The target is the putative ankyrin repeat protein RF_1087 from Rickettsia felis: MKRIIKKDQSSVINYINDQKLLHLAIRAGYKNIVEYLLKKGANPNIQNNNGETTLHFAAMNGCVRTIECLIKSGAIIDSFDKFERTPLELAINSGNTDAVKLFLQYEATIGNTLNQYLNILVKN

The starting binder is an antibody Fv: VH: QVQLVQSGAEVKKPGSSVKVSCKASGGSFSDYSAHWVRQAPGQGLEWIGRIIVILDVTNYNQKFKGRATITADKSTSTAYMELSSLRSEDTAVYYCARRVYIGGIASAYWGQGTLVTVSS VL: QIQLTQSPSSLSASVGDRVTITCSASSSSYRLYWYQQKPGKAPKAWIYYATRLLSGVPSRFSGSGSGTDYTLTISSLQPEDFATYYCQQLYSSQATFGGGTKVEIK

Computed backbone of the complex, before any changes:
């Protein structure tokens, strides 16, 4: 039986986004699947029920390769989840120093309450 | 609320240098990055470079490599752009800018611009 | 380094017209921004991440596109919309502006 999905790229992209396959791949640590889905046009800005994007999860994992791939694919750097947390804040709270430096290179916004903590973390 | 205030207009001779300042004030945001963009009369916008202050990292448009120097003074929240070996084609309005994203909403804060005129 | 080609470089239109401006990137990217600039003024951020309007931007403006091809559309041109519009890309620590599109009164 011929599947309509094989002949319509926008149907495949809609399924990927609707099922949040990018979130699942990042949570599972499947870096090559993450890159494949992004190359196929997966939307990196889909939010789960907590308002978390894929970049929030990548920040918690600290995988610099995945973070940069998401950013280059159009991930919004300063997205708030429902708890008003940014990906940078999650990287800081998870102690992911290399991820923090990467977010700063991409000009992530730093709130006043995090400024002093960031100086300590980055200088280490 | 962030404000970016730039130094005043300058008239320069060919071969000299100019140093434009950009002071950030009035907000909870520290000056962690600054971009420099110029616009010659009747022309489009041209990116010169940027600094990420907390990392002490600079990046330049290759066109300006060797002539542009971007620095910052964290204690005064001031960024600087120095352009050396000035030519008449360097006559432009020079802008500093900072891009900010809050809750998925982008906002760009631009200085008022600094006219640099290079004439013999 | 990504190069941006805006088209047209200028256009003349009447109040109420639908206006479309294009920006083509030399490489695929989703981080595309639009700026509005009026003479003698600094540019203003207008659209971010290709499709999202900044606060205070009228709903007659829209952005679309992905990959290499992007558009800014004004559904019904108003007198205050006569300006120059720039696209801008931020990619791998480099920024690039399109050449601009001047929207003039007919």

The site of interest spans target residues I71 to D78 and K101 to V122, a mix of helices and loops. Binder residues are marked HC (heavy chain) or LC (light chain), and unmarked residues belong to the target. Numbering is sequential along each chain. Every structure and binding effect described here is computed rather than measured.

## Variant 1

Q: What happens with HC I52W and HC L55V in CDR-H2, LC S29Y in CDR-L1 and LC Y49V in CDR-L2?

A: The variant ranks lower than the starting design, which remains the running best. Neither has a reliable placement on the target, so contacts cannot explain the difference.

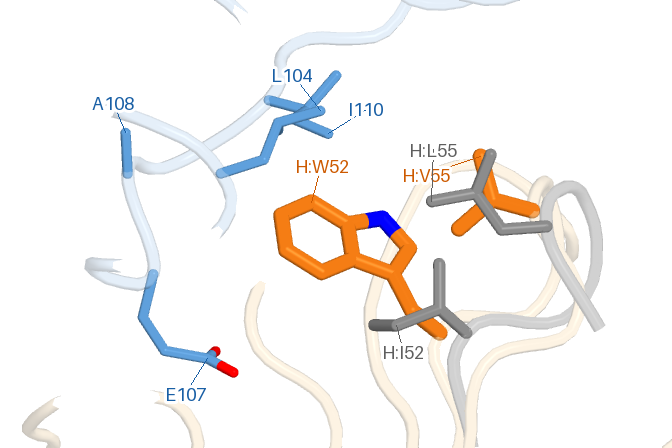
HC I52W and HC L55V are shown near L104, E107 and I110, with old side chains gray, new ones orange and target residues blue. Throughout, dashed lines are the polar contacts of just the one model drawn; the description keeps to bonds found in a majority of the models.

## Variant 2

Q: Does HC S28T, which adds a methyl group in CDR-H1, matter?

A: Predicted affinity is essentially unchanged, and the edit is not kept. The binding geometry stays uncertain.

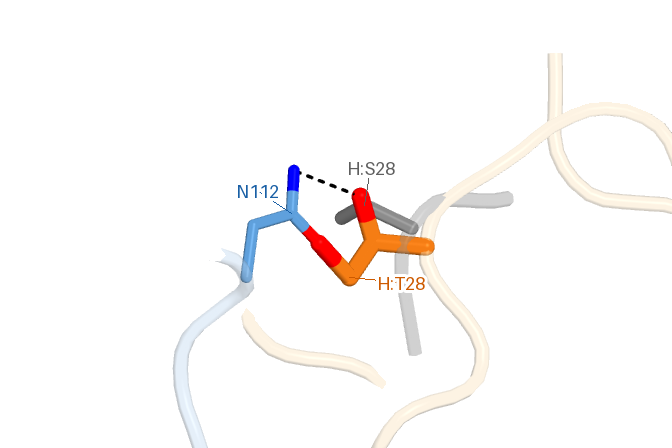
HC S28T is shown with target N112.

## Variant 3

Q: How do LC Y30H in CDR-L1 and LC R52M in CDR-L2 fare?

A: The calculation disfavors the pair. Shrinking a ring and removing a positive charge leave the Fv without a well-defined position on the target.

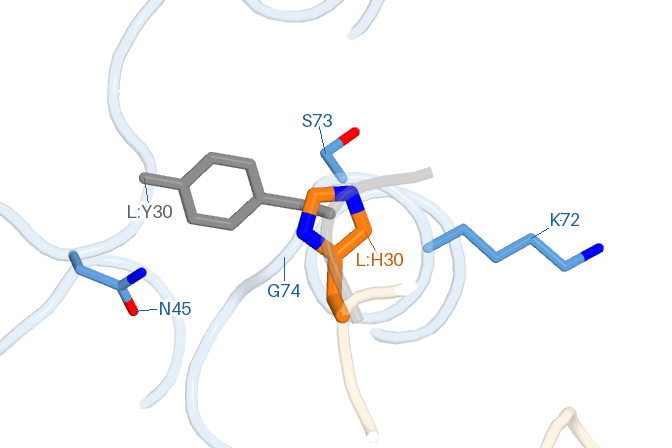
LC Y30H is shown with target N45, K72, S73 and G74.

## Variant 4

Q: What about HC S28R in CDR-H1, HC R50L and HC I52K in CDR-H2, and LC Y49L in CDR-L2?

A: These edits are predicted to impair binding. They redistribute positive charge across the heavy-chain loops, but no dependable interface shows which edit is responsible.

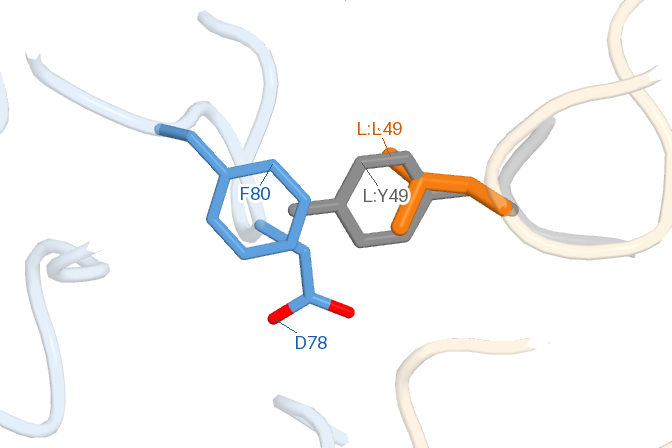
LC Y49L is overlaid in the new pose beside target D78 and F80.

## Variant 5

Q: What comes of combining HC Y32F in CDR-H1 and HC I52Q in CDR-H2 with LC Y30N and LC R31W in CDR-L1?

A: Predicted affinity decreases. The complex is again too uncertain to support a structural explanation.

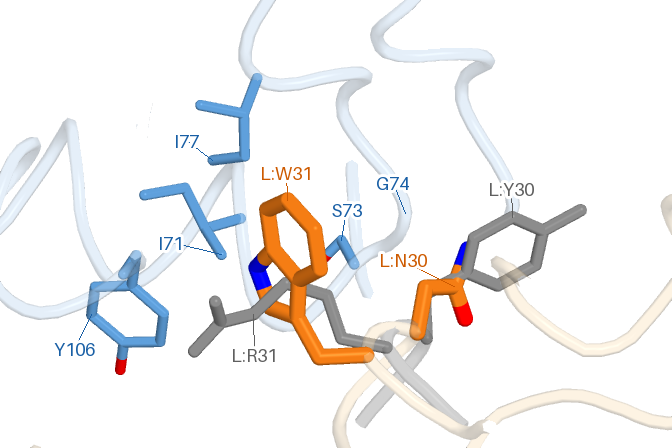
LC Y30N and LC R31W are overlaid in the new pose beside target I71, I77 and Y106.

## Variant 6

Q: What does HC I52K do alone?

A: It is expected to reduce affinity. A charged side chain may suit this CDR-H2 position less well than a compact hydrophobic one, though no trustworthy contacts back that inference.

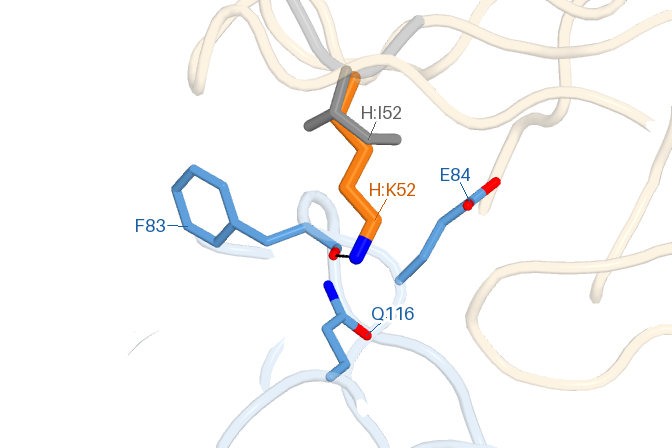
HC I52K is overlaid in the new pose beside target F83, E84 and Q116.

## Variant 7

Q: How does the Fv respond to HC L55Q in CDR-H2 and HC V100M in CDR-H3?

A: It ranks lower. One side chain becomes polar and the other longer and more flexible, but the docking is unresolved and so is the cause.

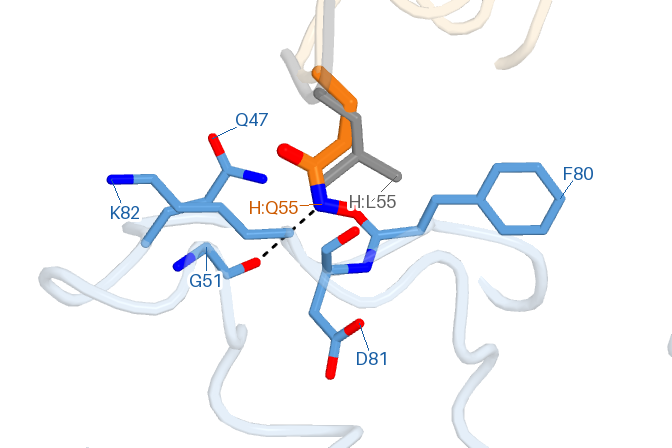
HC L55Q is overlaid in the new pose beside target Q47, F80, D81 and K82.

## Variant 8

Q: What is the effect of two histidines, HC S30H in CDR-H1 and HC I52H in CDR-H2?

A: They are disfavored by the calculation, with no clear binding mode to say why. Every replacement of HC I52 so far occurs in a lower-ranking variant, although only lysine is tested alone.

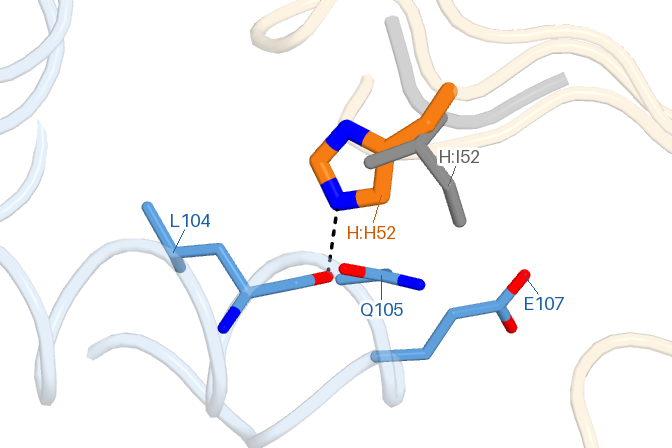
HC I52H is shown with target L104, Q105 and E107.

## Variant 9

Q: Does a larger ring in CDR-L3, LC Y91W, change anything?

A: The variant ranks about the same, and its placement remains doubtful. The starting design is still the running best.

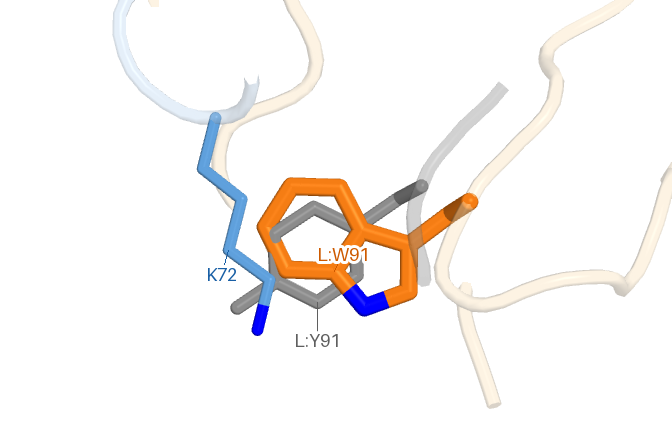
LC Y91W is shown with target K72.

## Variant 10

Q: What happens with HC Y32P in CDR-H1, HC Y101N in CDR-H3 and LC L54V in CDR-L2?

A: Predicted affinity increases greatly, and all three edits enter the running best. The Fv now has a well-defined pose. HC N101 rests against T109, HC P32 grazes E107, A108 and I110, and LC V54 makes no consistent target contact.

Removing two bulky tyrosines may let the heavy chain approach this target loop, and proline may also restrict the shape of CDR-H1. Because the edits arrive together, none can take the credit alone.

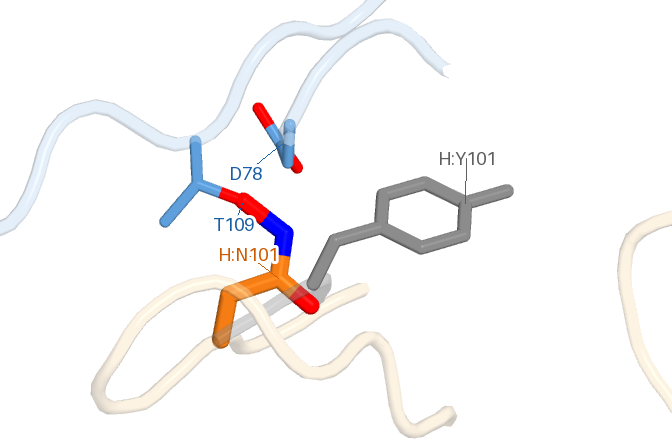
HC Y101N is overlaid in the new pose beside target D78 and T109.

## Variant 11

Q: How do HC I54A in CDR-H2 and LC R31Y in CDR-L1 fare?

A: Predicted binding stays about level, so neither is kept. HC A54 retains the isoleucine's contact with L118 but loses L104. LC Y31 keeps the arginine's contact with I77, adds packing against I71 and Y106, and hydrogen-bonds to the backbone of A75 instead of Y106. CDR-H1 also gains hydrogen bonds to I110 and N112. The gains and losses may cancel.

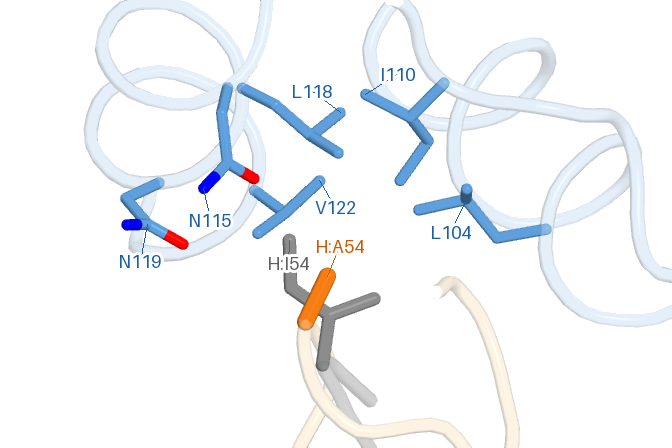
HC I54A is shown with target L104, L118 and V122.

## Variant 12

Q: What about one edit per heavy-chain CDR: HC D31F, HC R50K and HC G103W?

A: The set is predicted to impair binding and is dropped. HC K50 preserves the arginine's salt bridge to E107 and hydrogen bond to the Q105 backbone. HC W103 packs against F80, which glycine only skims, while HC F31 loses the aspartate's faint contact with I110.

Elsewhere, HC K74 comes close to target K123, and LC Y30 loses contact with G74. Charge repulsion and a phenylalanine without a target partner could outweigh the new packing.

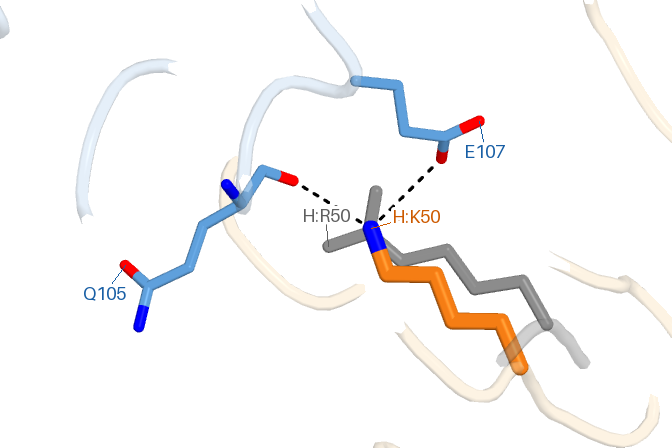
HC R50K is shown with target Q105 and E107.

## Variant 13

Q: What do HC S33Y in CDR-H1 and LC R52N in CDR-L2 do?

A: They are expected to enhance affinity, and both carry forward. HC S33 touches and hydrogen-bonds to E107, whereas the tyrosine lies against both L104 and E107 and bonds to the A108 backbone. LC N52 gives up a marginal contact with I76.

In addition, HC N101 bonds to the I110 backbone, LC L90 meets E107 and LC Y91 meets K72. A ring that covers hydrophobic surface while offering a hydroxyl plausibly helps, but its effect is not isolated.

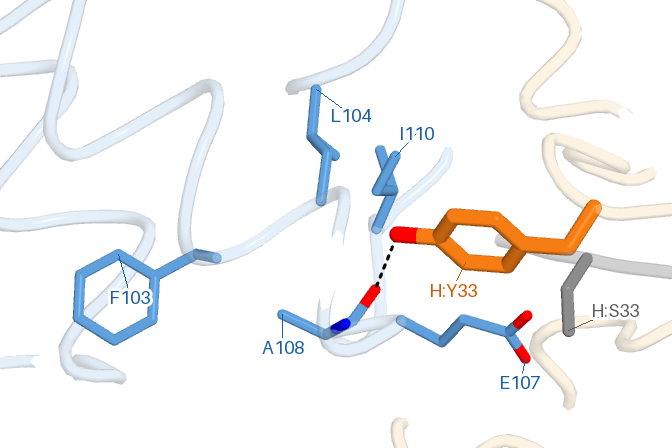
HC S33Y is shown with target L104, E107 and A108.

## Variant 14

Q: What follows from HC I52V in CDR-H2, HC I102S in CDR-H3, and LC S92L and LC A95R in CDR-L3?

A: The calculation favors this variant, which becomes the running best. LC R95 forms a salt bridge with E107 where alanine has no lasting contact. LC L92 nestles against I71, K72 and Y106, whereas serine only brushes Q105 and Y106. HC V52 keeps L104 but releases Q105, and HC S102 lightly touches I110 and N112, replacing an unengaged isoleucine.

Hydrogen bonds to the target backbone shift too: LC Y30 and LC R31 gain them, while HC R99 and HC N101 lose them. Charge pairing and fuller hydrophobic packing are likely contributors, though the four edits cannot be separated.

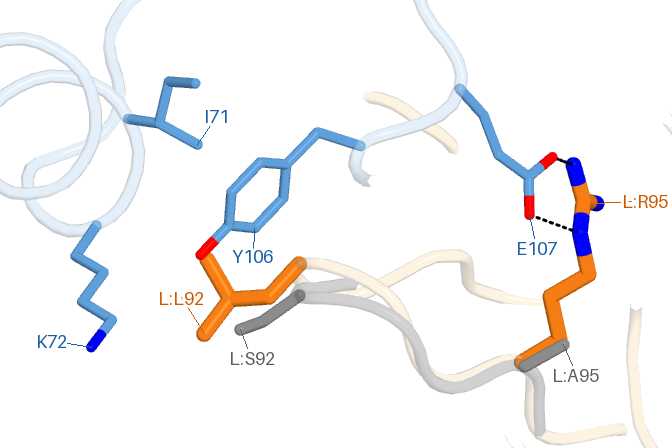
LC S92L and LC A95R are overlaid in the new pose beside target I71, K72, Y106 and E107.

## Variant 15

Q: How do HC N101T in CDR-H3 and LC Y30L in CDR-L1 compare with the running best?

A: They rank about equally with it and are not adopted. HC T101 still packs against T109. LC L30 still meets I76 but lacks the tyrosine's hydrogen bond to the I77 backbone. New CDR-H1 contacts with N112 and N115 may offset both that loss and the retreat of LC L92 from I71 and K72.

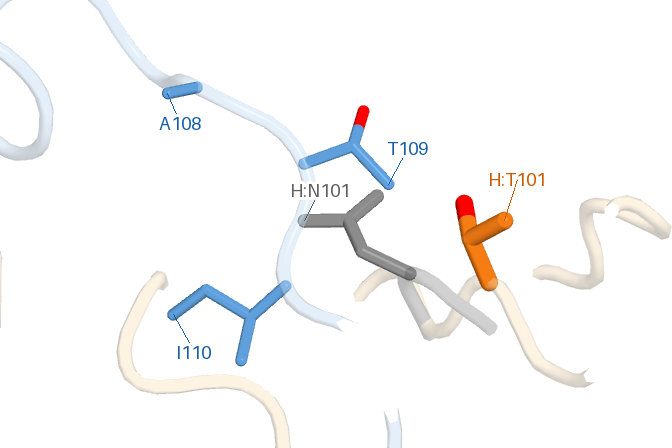
HC N101T is shown with target A108, T109 and I110.

## Variant 16

Q: What if two CDR-H2 side chains shrink, through HC R50T and HC L55V?

A: Little change in affinity is predicted, and the running best stands. HC T50 loses the salt bridge to E107, and HC V55 keeps V122 but no longer reaches K101 or L104. HC N101 also leaves T109. A new hydrogen bond from HC N59 to the Q105 backbone may compensate, and LC R95 may make a second positive partner for E107 dispensable.

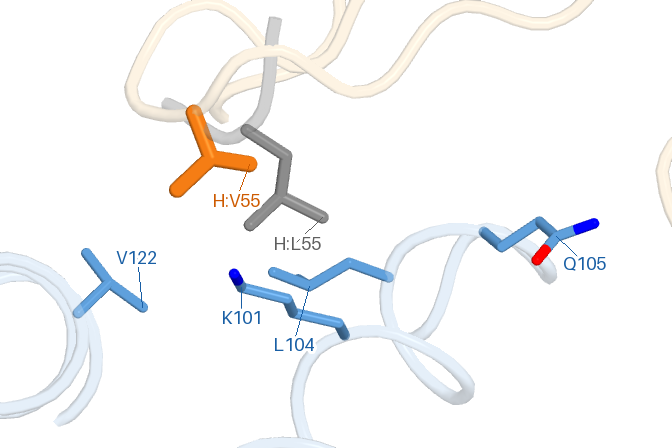
HC L55V is shown with target K101, L104, Q105 and V122.

## Variant 17

Q: What is the result of HC S30N in CDR-H1 with HC R99H, HC N101D and HC S102D in CDR-H3?

A: The calculation is roughly indifferent, so these edits are left behind. HC N30 turns a slight contact with N115 into packing and hydrogen bonding, and HC D101 maintains the contact with T109. HC H99 loses a weak touch on E107, HC D102 grazes only N112, and HC L55 slips off V122. These losses may balance the gain at N115.

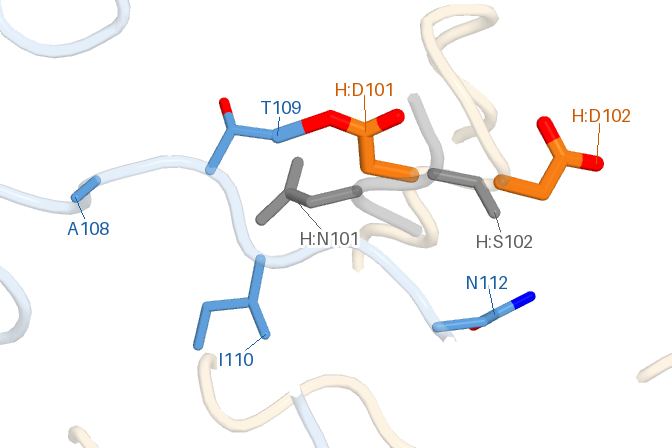
HC N101D and HC S102D are shown with target T109, I110 and N112.

## Variant 18

Q: What does LC S93Q in CDR-L3 do alone?

A: It is predicted to improve binding and is kept. Serine scarcely reaches Q105 and Y106, while glutamine packs against both, suggesting that its extra length fills a gap. Across the interface, HC S30 also settles against N115.

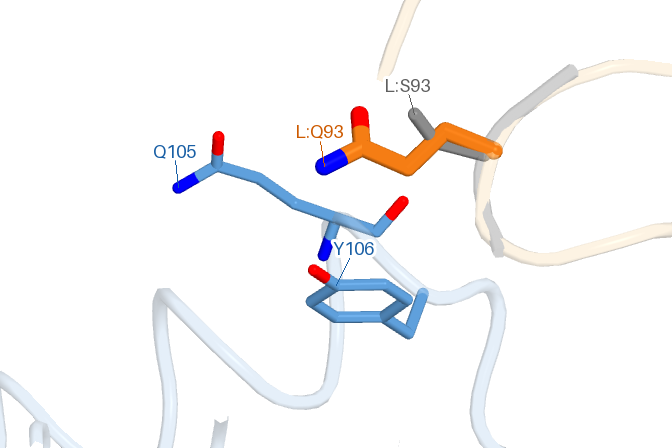
LC S93Q is shown with target Q105 and Y106.

## The resulting design

Variant 18 is the overall best, ranking far higher than the start and with a confidently predicted interface. It carries HC Y32P, HC S33Y, HC I52V, HC Y101N and HC I102S, together with LC R52N, LC L54V, LC S92L, LC S93Q and LC A95R.

Its sequence is: VH: QVQLVQSGAEVKKPGSSVKVSCKASGGSFSDPYAHWVRQAPGQGLEWIGRIVVILDVTNYNQKFKGRATITADKSTSTAYMELSSLRSEDTAVYYCARRVNSGGIASAYWGQGTLVTVSS VL: QIQLTQSPSSLSASVGDRVTITCSASSSSYRLYWYQQKPGKAPKAWIYYATNLVSGVPSRFSGSGSGTDYTLTISSLQPEDFATYYCQQLYLQQRTFGGGTKVEIK

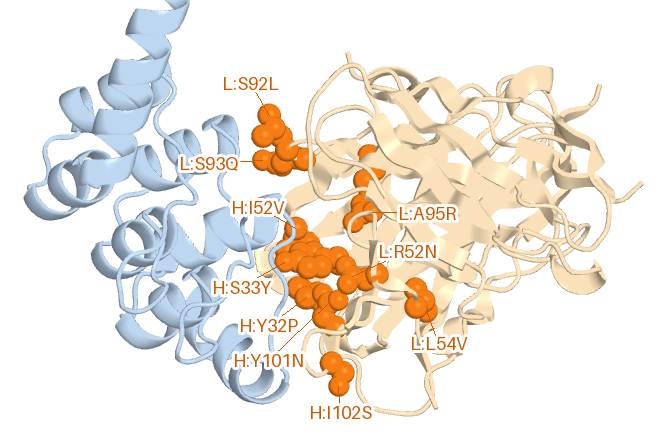
The whole complex is shown with the target pale blue, the binder pale orange and side chains that differ from the start as orange spheres.

## What this target wants

The predictions favor a binder that surrounds E107. LC R95 supplies a positive charge, HC H35 a hydrogen bond, and HC Y33 and LC L90 packing. The accessible target backbone suits long side chains with polar tips: HC Y33, HC R50, HC R99, LC Y30 and LC R31 all hydrogen-bond to it.

Around this polar center, the favored design uses aliphatic side chains. HC V52, HC I54 and HC L55 cover the patch formed by L104, L118 and V122, while LC L92 lies against I71, K72 and Y106. Glutamine at LC 93 reaches Q105 and Y106 and is the only predicted gain traced to a single edit.

Near T109 and I110, the predictions favor compact residues over the original tyrosines, with the caveat that these edits come in groups. Proline suits HC 32 and asparagine suits HC 101, where threonine and aspartate also appear tolerated. The predictions argue against lysine at HC 52 and, less directly, against bulky or polar residues there. More tentatively, they discourage aromatics that find no partner and like charges brought close together. Extra contacts alone are no guarantee, since several variants add them without any rise in predicted affinity.